Student: The target is a PTS sugar transporter from Arcanobacterium, possibly just one domain: MRITEEVAAERPHLQAEEVVAACGGITNIRRIDGSISRITLFLFDMTLVDVLRLRQMGIYSVVIQKESVQLIIGPEAETLLYKIAEKFGNPEEKF

The starting binder is a nanobody: EVQLVESGGGVVQPGGSLRLSCVASRITVSSYMMAWYRQTPGNQRDWLATIVSERFMIYADSVKGRFTVSRDNAKNTVYLQMNSLRPEDTALYYCRDWSGRYWGQGTLVTVSS

Predicted complex (target, then binder):
Amino acid sequence: MRITEEVAAERPHLQAEEVVAACGGITNIRRIDGSISRITLFLFDMTLVDVLRLRQMGIYSVVIQKESVQLIIGPEAETLLYKIAEKFGNPEEKF
Amino acid sequence: EVQLVESGGGVVQPGGSLRLSCVASRITVSSYMMAWYRQTPGNQRDWLATIVSERFMIYADSVKGRFTVSRDNAKNTVYLQMNSLRPEDTALYYCRDWSGRYWGQGTLVTVSS
Repeated sequence: MRITEEVAAERPHLQAEEVVAACGGITNIRRIDGSISRITLFLFDMTLVDVLRLRQMGIYSVVIQKESVQLIIGPEAETLLYKIAEKFGNPEEKF
Repeated sequence: EVQLVESGGGVVQPGGSLRLSCVASRITVSSYMMAWYRQTPGNQRDWLATIVSERFMIYADSVKGRFTVSRDNAKNTVYLQMNSLRPEDTALYYCRDWSGRYWGQGTLVTVSS
């Protein structure tokens, strides 16, 4: 998959919940990583990635790999990463 | 086949410490968010801790400050260091990928005088 667009500016109000939903939901996320400017979500099912929805949030630089999606977000990436990571606490579903 | 094998459980006095290990085969633990749970007879399983990434670990309030989750990628092993143990910590302890795809059989921890 080739990179279709790189966006230097991002939405000032990116929401962790919406990013997670666009990637197939919390249970589709296998692992996350990040850096100063990007977030990488490793997913169980790559067919659930909604690239259009990510672009509508203002994330135009979306890199699709075999088992992961990278979101090139810029300086707010680390804050968003922390907010996503916090969702992997107590699962609400009992087992 | 994928296996998660917990070990390190045993009988310990209140205030004591144990380190639990979770060794995986057929999957790489660093490729998953790994979590620890425990269960007492007649109760649901309680989440304890998740190692989300190398930089982020989160803990249930009941164990924060007493338990530490970590991993050793070279040994394909996740650990739970348990300190200041109490009788209420008596349970069967499990590791698992956070999404719930793979379970171990558990290791029993008994905290009693």

Where do they meet?

Tutor: The site includes a target strand carrying Arg30, Arg31 and Ile32, helical residues such as Leu81, Tyr82 and Ala85, and loops bearing Phe44 and Phe88 through Phe95. Numbering is sequential along each chain, with no antibody scheme. All structures here, and all verdicts on binding, are computed rather than measured.

Student: Is predicted binding enhanced by editing the binder's serine 30 to aspartate and serine 99 to threonine?

Tutor: No, diminished. In CDR1, Ser30 has a backbone hydrogen bond with target Arg31, which aspartate only grazes despite its complementary charge. In CDR3, threonine loosens Ser99's packing against target Phe44.

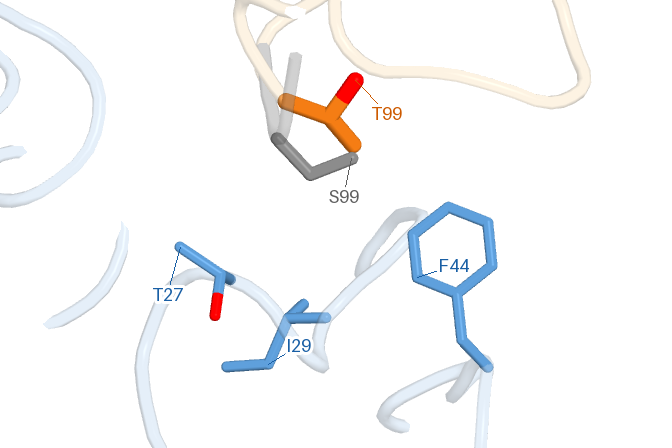
Serine 99 to threonine near target Thr27, Ile29 and Phe44, with old side chains gray, new ones orange and target residues blue. Here and below, any dashes link polar atoms that lie close in one sampled model; the text counts only contacts that most of the models share.

Student: Is a candidate with arginine 96 to histidine and serine 99 to arginine, both in CDR3, expected to bind worse?

Tutor: Yes, far worse. Position 96 loses its faint touch on target Phe95. Arg99 still meets target Phe44, but binder Thr50 and Trp98 lose hydrogen bonds to the backbone of target Phe88, perhaps displaced by the added bulk.

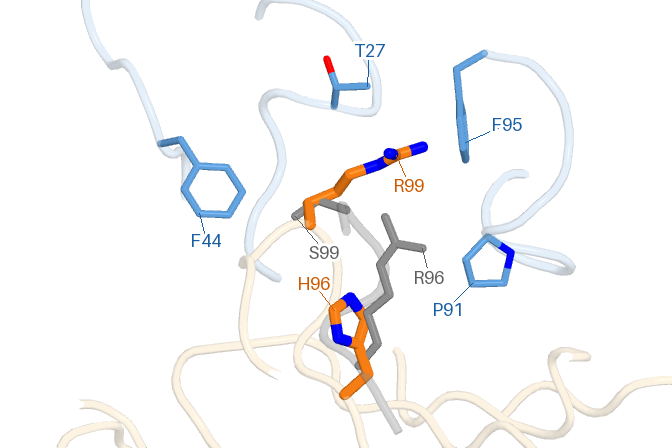
Serine 99 to arginine and arginine 96 to histidine, with target Thr27, Phe44, Pro91 and Phe95.

Student: True or false: tyrosine 32 to histidine with valine 52 to proline would outperform the best design so far in the predictions.

Tutor: False, it would underperform badly, and the pose shifts. CDR1's Tyr32 lies against target Arg30 and Phe44, while histidine keeps only Arg30. In CDR2, proline retains valine's contact with target Ile32 but loses Ala85 and Phe88.

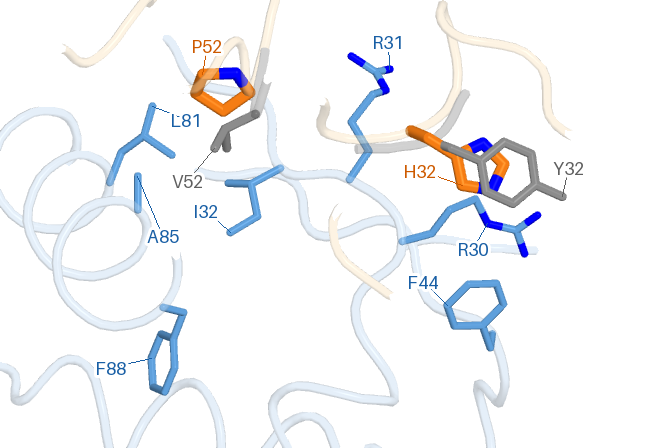
Valine 52 to proline and tyrosine 32 to histidine, with target Arg30, Ile32, Phe44, Ala85 and Phe88.

Student: Do methionine 33 to tyrosine and threonine 50 to phenylalanine enhance modelled binding?

Tutor: No, it is greatly diminished, and the binder cannot be placed reliably. CDR1's Met33 normally nestles between the target strand and Phe88, whose backbone bonds to CDR2's Thr50. Aromatic rings may overcrowd that space.

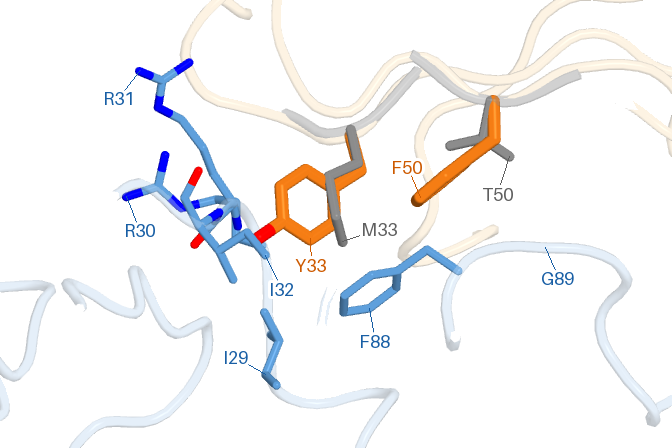
Methionine 33 to tyrosine and threonine 50 to phenylalanine, laid onto the earlier pose near target Arg30 and Phe88.

Student: With arginine 96 to lysine and tryptophan 98 to phenylalanine, is predicted binding worse?

Tutor: Yes, much worse. Phenylalanine preserves this CDR3 position's packing against target Ile26, Phe88 and Pro91. However, it lacks tryptophan's ring NH, and the hydrogen bonds to the target backbone at Phe88 and Gly89 disappear. Lys96 finds no lasting contact.

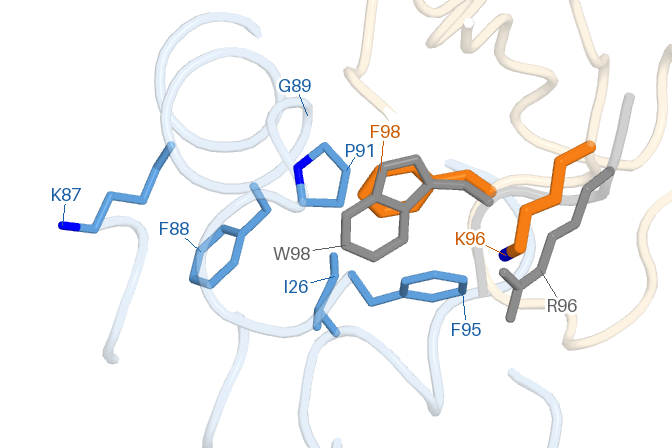
Tryptophan 98 to phenylalanine and arginine 96 to lysine, with target Ile26, Phe88, Gly89, Pro91 and Phe95.

Student: True or false: serine 31 to glutamate with isoleucine 58 to threonine is predicted to beat the best design so far.

Tutor: True, and both edits carry forward. CDR1's Glu31 keeps serine's backbone hydrogen bond to target Arg30 and adds salt bridges with target Arg30 and Arg31. In CDR2, Thr58 trades packing on target Phe88 for a hydrogen bond to its backbone. Either gain could be responsible.

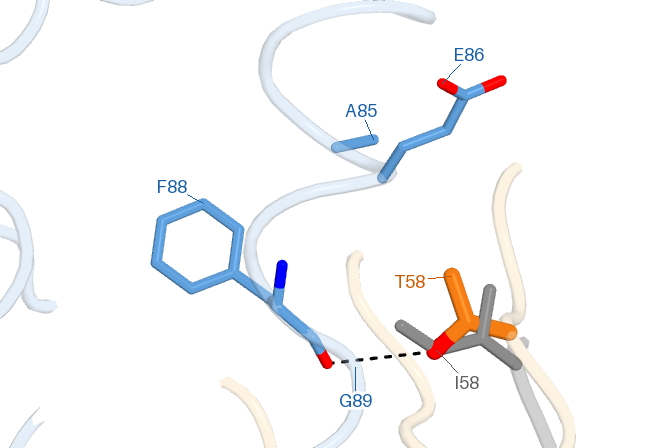
Isoleucine 58 to threonine beside target Ala85, Glu86, Phe88 and Gly89.

Student: Is computed binding enhanced by tyrosine 32 to lysine and valine 52 to isoleucine?

Tutor: No, sharply diminished. Ile52 reaches target Leu81 but leaves Phe88. Lysine abandons tyrosine's packing on target Arg30 and Phe44, and binder Glu31 loses its salt bridges. A positive charge may be unwelcome beside the target's arginines.

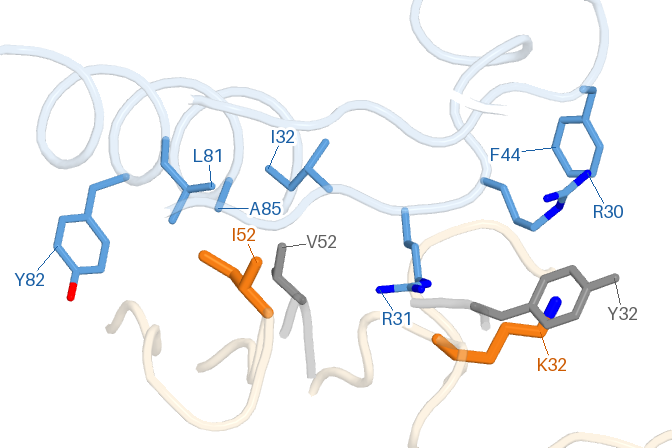
Valine 52 to isoleucine and tyrosine 32 to lysine, with target Arg30, Arg31, Phe44 and Leu81.

Student: Are serine 53 to threonine and phenylalanine 56 to isoleucine, both in CDR2, expected to weaken binding?

Tutor: No, they strengthen it in the prediction, and both are kept. Threonine, with its extra methyl, rests against target Ile32, which serine only brushes. Ile56 holds target Leu81 and Tyr82 while giving up Ala85, so that helix apparently needs no aromatic partner.

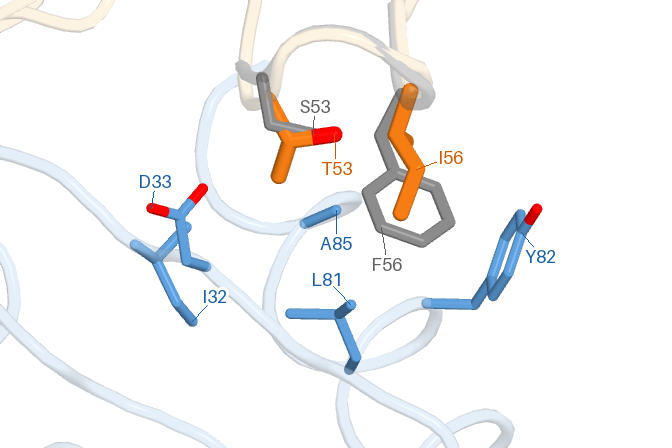
Phenylalanine 56 to isoleucine and serine 53 to threonine, with target Ile32, Leu81, Tyr82 and Ala85.

Student: True or false: serine 30 to alanine with arginine 96 to glycine would come out ahead in the predictions.

Tutor: False, it would roughly tie, so the best design so far stands. Serine and alanine alike now only skim target Arg31. Glycine loses Arg96's current packing on target Phe95, but binder Ile56 gains target Ala85. Neither replaced side chain seems essential.

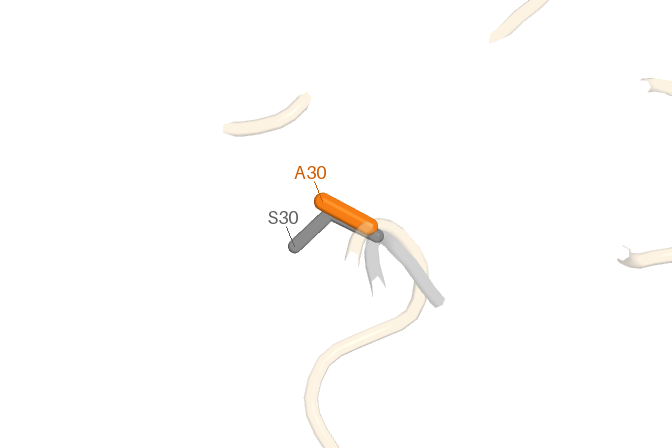
Serine 30 to alanine, with no target residue near enough to draw.

Student: Do threonine 50 to arginine and isoleucine 56 to threonine enhance predicted binding?

Tutor: No, it falls steeply. Arg50 keeps the hydrogen bond to target Phe88 and adds packing on Pro91, but binder Val52 loses Phe88. The smaller, more polar Thr56 keeps target Leu81 and drops Tyr82. Reduced hydrophobic cover is a plausible cause.

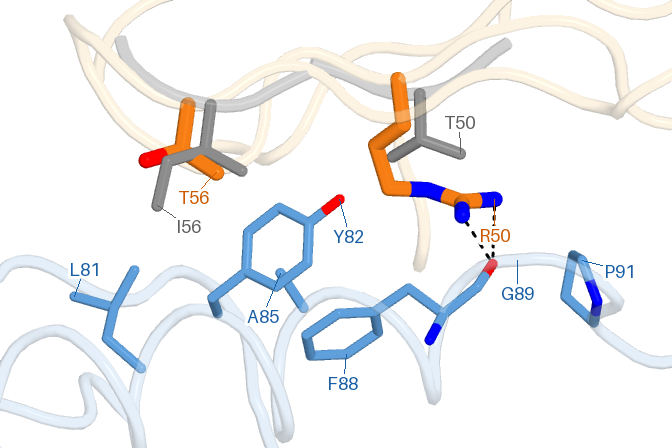
Isoleucine 56 to threonine and threonine 50 to arginine, with target Leu81, Tyr82, Phe88 and Pro91.

Student: Is a candidate with tyrosine 32 to aspartate and tryptophan 98 to glutamate modelled to bind worse?

Tutor: Yes, far worse. Asp32 leaves target Phe44 and hardly reaches Arg30. Glu98 keeps none of tryptophan's contacts, and binder Glu31's salt bridges vanish. Acids seem poor substitutes for these rings, even near positive target residues.

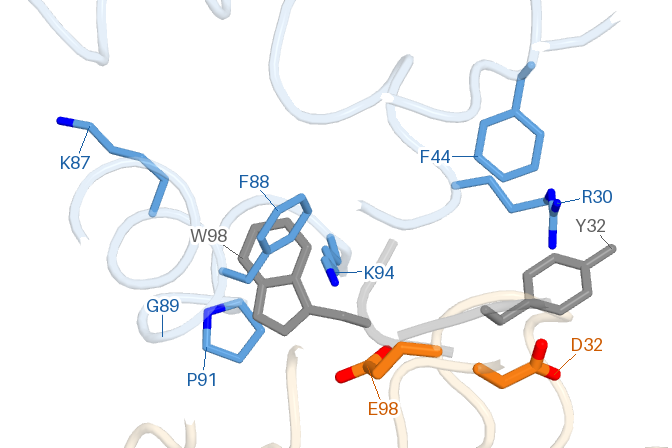
Tryptophan 98 to glutamate and tyrosine 32 to aspartate, with target Arg30, Phe44, Phe88 and Pro91.

Student: True or false: glutamate 31 to arginine with valine 52 to isoleucine is predicted to outperform the best design so far.

Tutor: False, it would underperform by a wide margin. The binder's new arginine pairs with target Glu67, but forfeits the salt bridges to the target arginines and probably repels target Arg30. Ile52 again loses target Phe88.

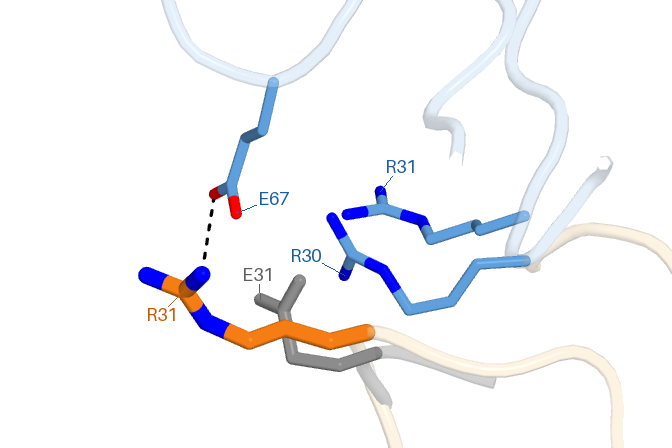
Glutamate 31 to arginine, with target Arg30, Arg31 and Glu67.

Student: Is modelled binding enhanced by methionine 33 to isoleucine and serine 99 to alanine?

Tutor: Yes, enhanced, and both carry forward. Ile33 keeps the backbone pairing with target Arg30 and packing on Arg31 and Phe88, while exchanging contact with Ile29 for Arg30. Ala99 settles against target Thr27 and Phe44, which serine by now only grazes. Compact nonpolar groups seem to fit, though the credit cannot be divided.

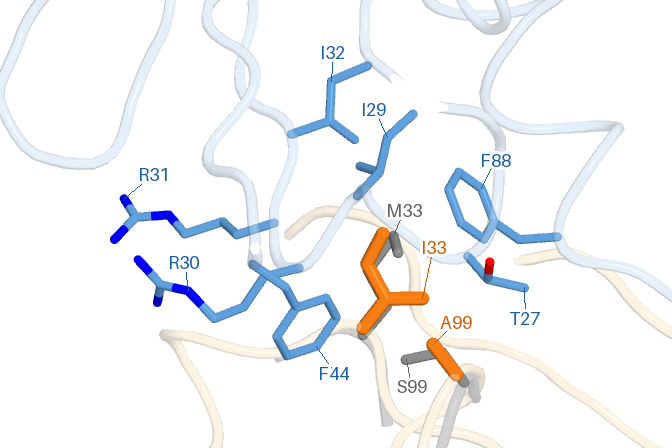
Methionine 33 to isoleucine and serine 99 to alanine, with target Thr27, Arg30, Arg31, Phe44 and Phe88.

Student: With glutamate 31 to tryptophan and alanine 99 to histidine, is binding expected to be worse?

Tutor: Yes, worse. His99 retains alanine's packing and adds a hydrogen bond to the backbone of target Ile29. Neutral Trp31 keeps the backbone bond to target Arg30 but cannot form salt bridges, which likely outweighs that gain.

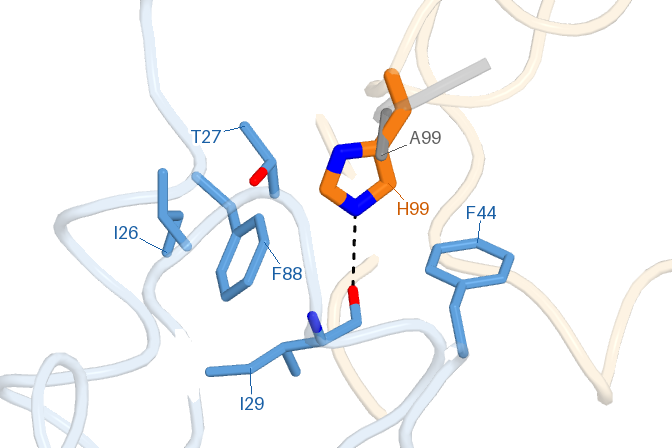
Alanine 99 to histidine, with target Thr27, Ile29 and Phe44.

Student: True or false: threonine 50 to valine with threonine 53 to alanine would do better in the predictions.

Tutor: False, it would underperform. Valine matches threonine's shape and still contacts target Phe88, but has no hydroxyl to bond with its backbone. Binder Thr58 loses its bond there too, and the shorter Ala53 scarcely reaches target Ile32.

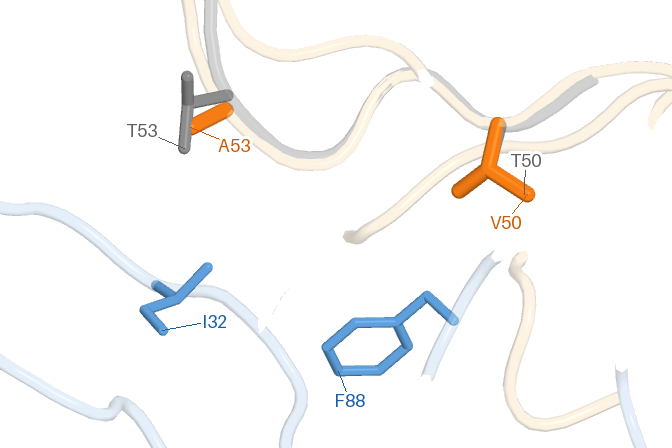
Threonine 50 to valine and threonine 53 to alanine, with target Ile32 and Phe88.

Student: Do isoleucine 33 to proline and alanine 99 to threonine enhance computed binding?

Tutor: No, it is greatly diminished. Proline has no backbone NH, which probably explains the lost pairing with target Arg30. Thr99 keeps target Phe44 but loses Thr27, and binder Thr50 lets go of target Phe88.

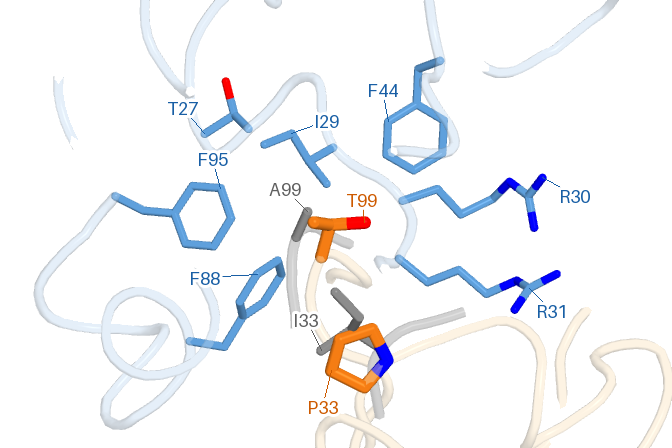
Isoleucine 33 to proline and alanine 99 to threonine, with target Thr27, Arg30, Phe44 and Phe88.

Student: Is a candidate with isoleucine 33 to threonine and valine 52 to isoleucine predicted to bind worse?

Tutor: Yes, much worse. Thr33 preserves the backbone pairing but loses packing on target Arg30, Arg31 and Phe88, suggesting the side chain matters too. Ile52 gains target Ile32 and once more misses Phe88.

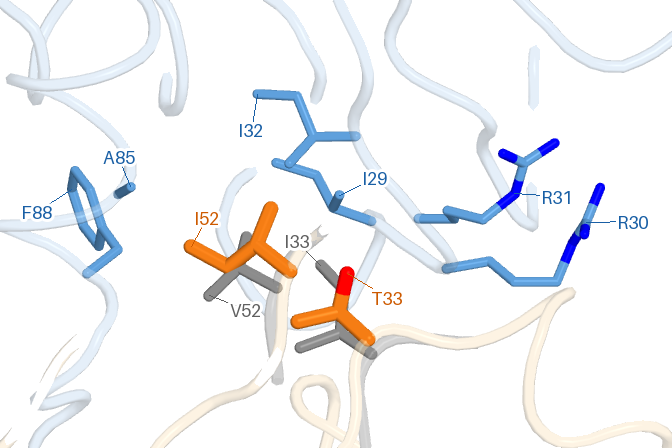
Isoleucine 33 to threonine and valine 52 to isoleucine, with target Arg30, Arg31, Ile32 and Phe88.

Student: True or false: threonine 58 to tyrosine with tryptophan 98 to aspartate is expected to outperform the best design so far.

Tutor: False, it would underperform. Asp98 keeps only packing on target Phe88, losing tryptophan's hydrogen bonds. Tyr58 moves its backbone partner from target Phe88 to Glu86 and lies against Ala85, Glu86 and Gly89, which may cushion the loss.

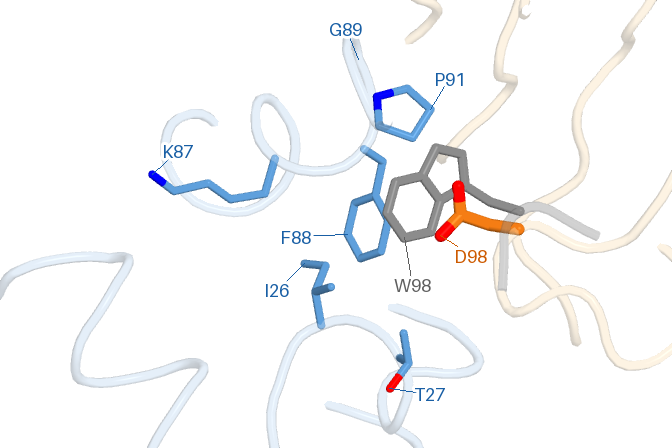
Tryptophan 98 to aspartate, with target Ile26, Phe88, Gly89 and Pro91.

Student: Is predicted binding enhanced by tyrosine 32 to lysine and threonine 53 to valine?

Tutor: No, severely diminished. Lys32 holds no stable contact, and binder Glu31 again loses its salt bridges and backbone bond. Val53 only brushes target Ile32 and Asp33, so a methyl alone may not explain threonine's fit.

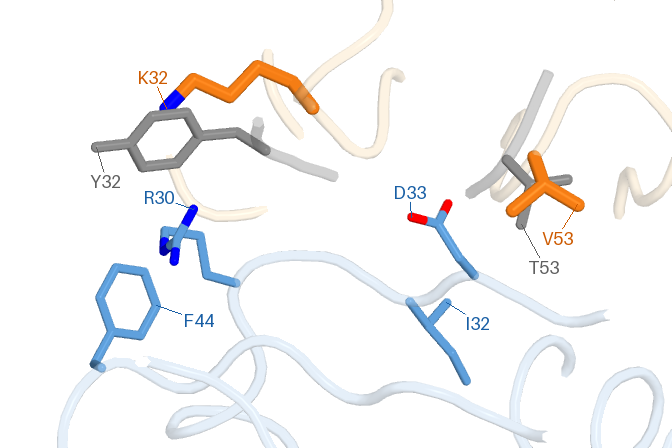
Tyrosine 32 to lysine and threonine 53 to valine, with target Arg30, Ile32, Asp33 and Phe44.

Student: Which design is best overall?

Tutor: The one carrying Glu31, Ile33, Thr53, Ile56, Thr58 and Ala99. It is predicted to bind far better than the start, with a confidently modelled interface: EVQLVESGGGVVQPGGSLRLSCVASRITVSEYIMAWYRQTPGNQRDWLATIVTERIMTYADSVKGRFTVSRDNAKNTVYLQMNSLRPEDTALYYCRDWAGRYWGQGTLVTVSS

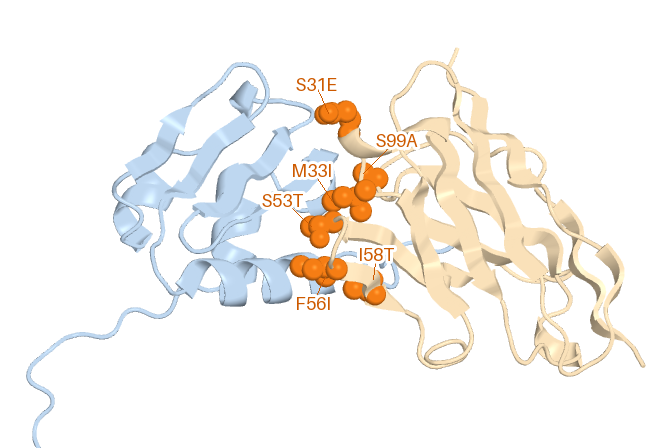
The final complex, target pale blue and binder pale orange, with side chains that differ from the start as orange spheres.

Student: What does this target want from a binder?

Tutor: Edits come in pairs, so individual preferences are inferences. Along the target's arginine strand, the predictions favor an acid at binder position 31, tyrosine at 32, and a hydrophobic residue with a backbone NH at 33. Around target Phe88, they favor Trp98, Thr50 and Thr58 bonding to the backbone, with Val52 packing alongside. Thr53 suits target Ile32, Ile56 suits the helix, and a small Ala99 suits Thr27 and Phe44. Binder framework residues, including Tyr37, Trp47 and Trp103, cover the target's loop from Gly89 to Phe95.

The predictions disfavor positive charge at binder positions 31 and 32, proline at 33, bulky residues at 50, and replacing Tyr32, Val52 or Trp98.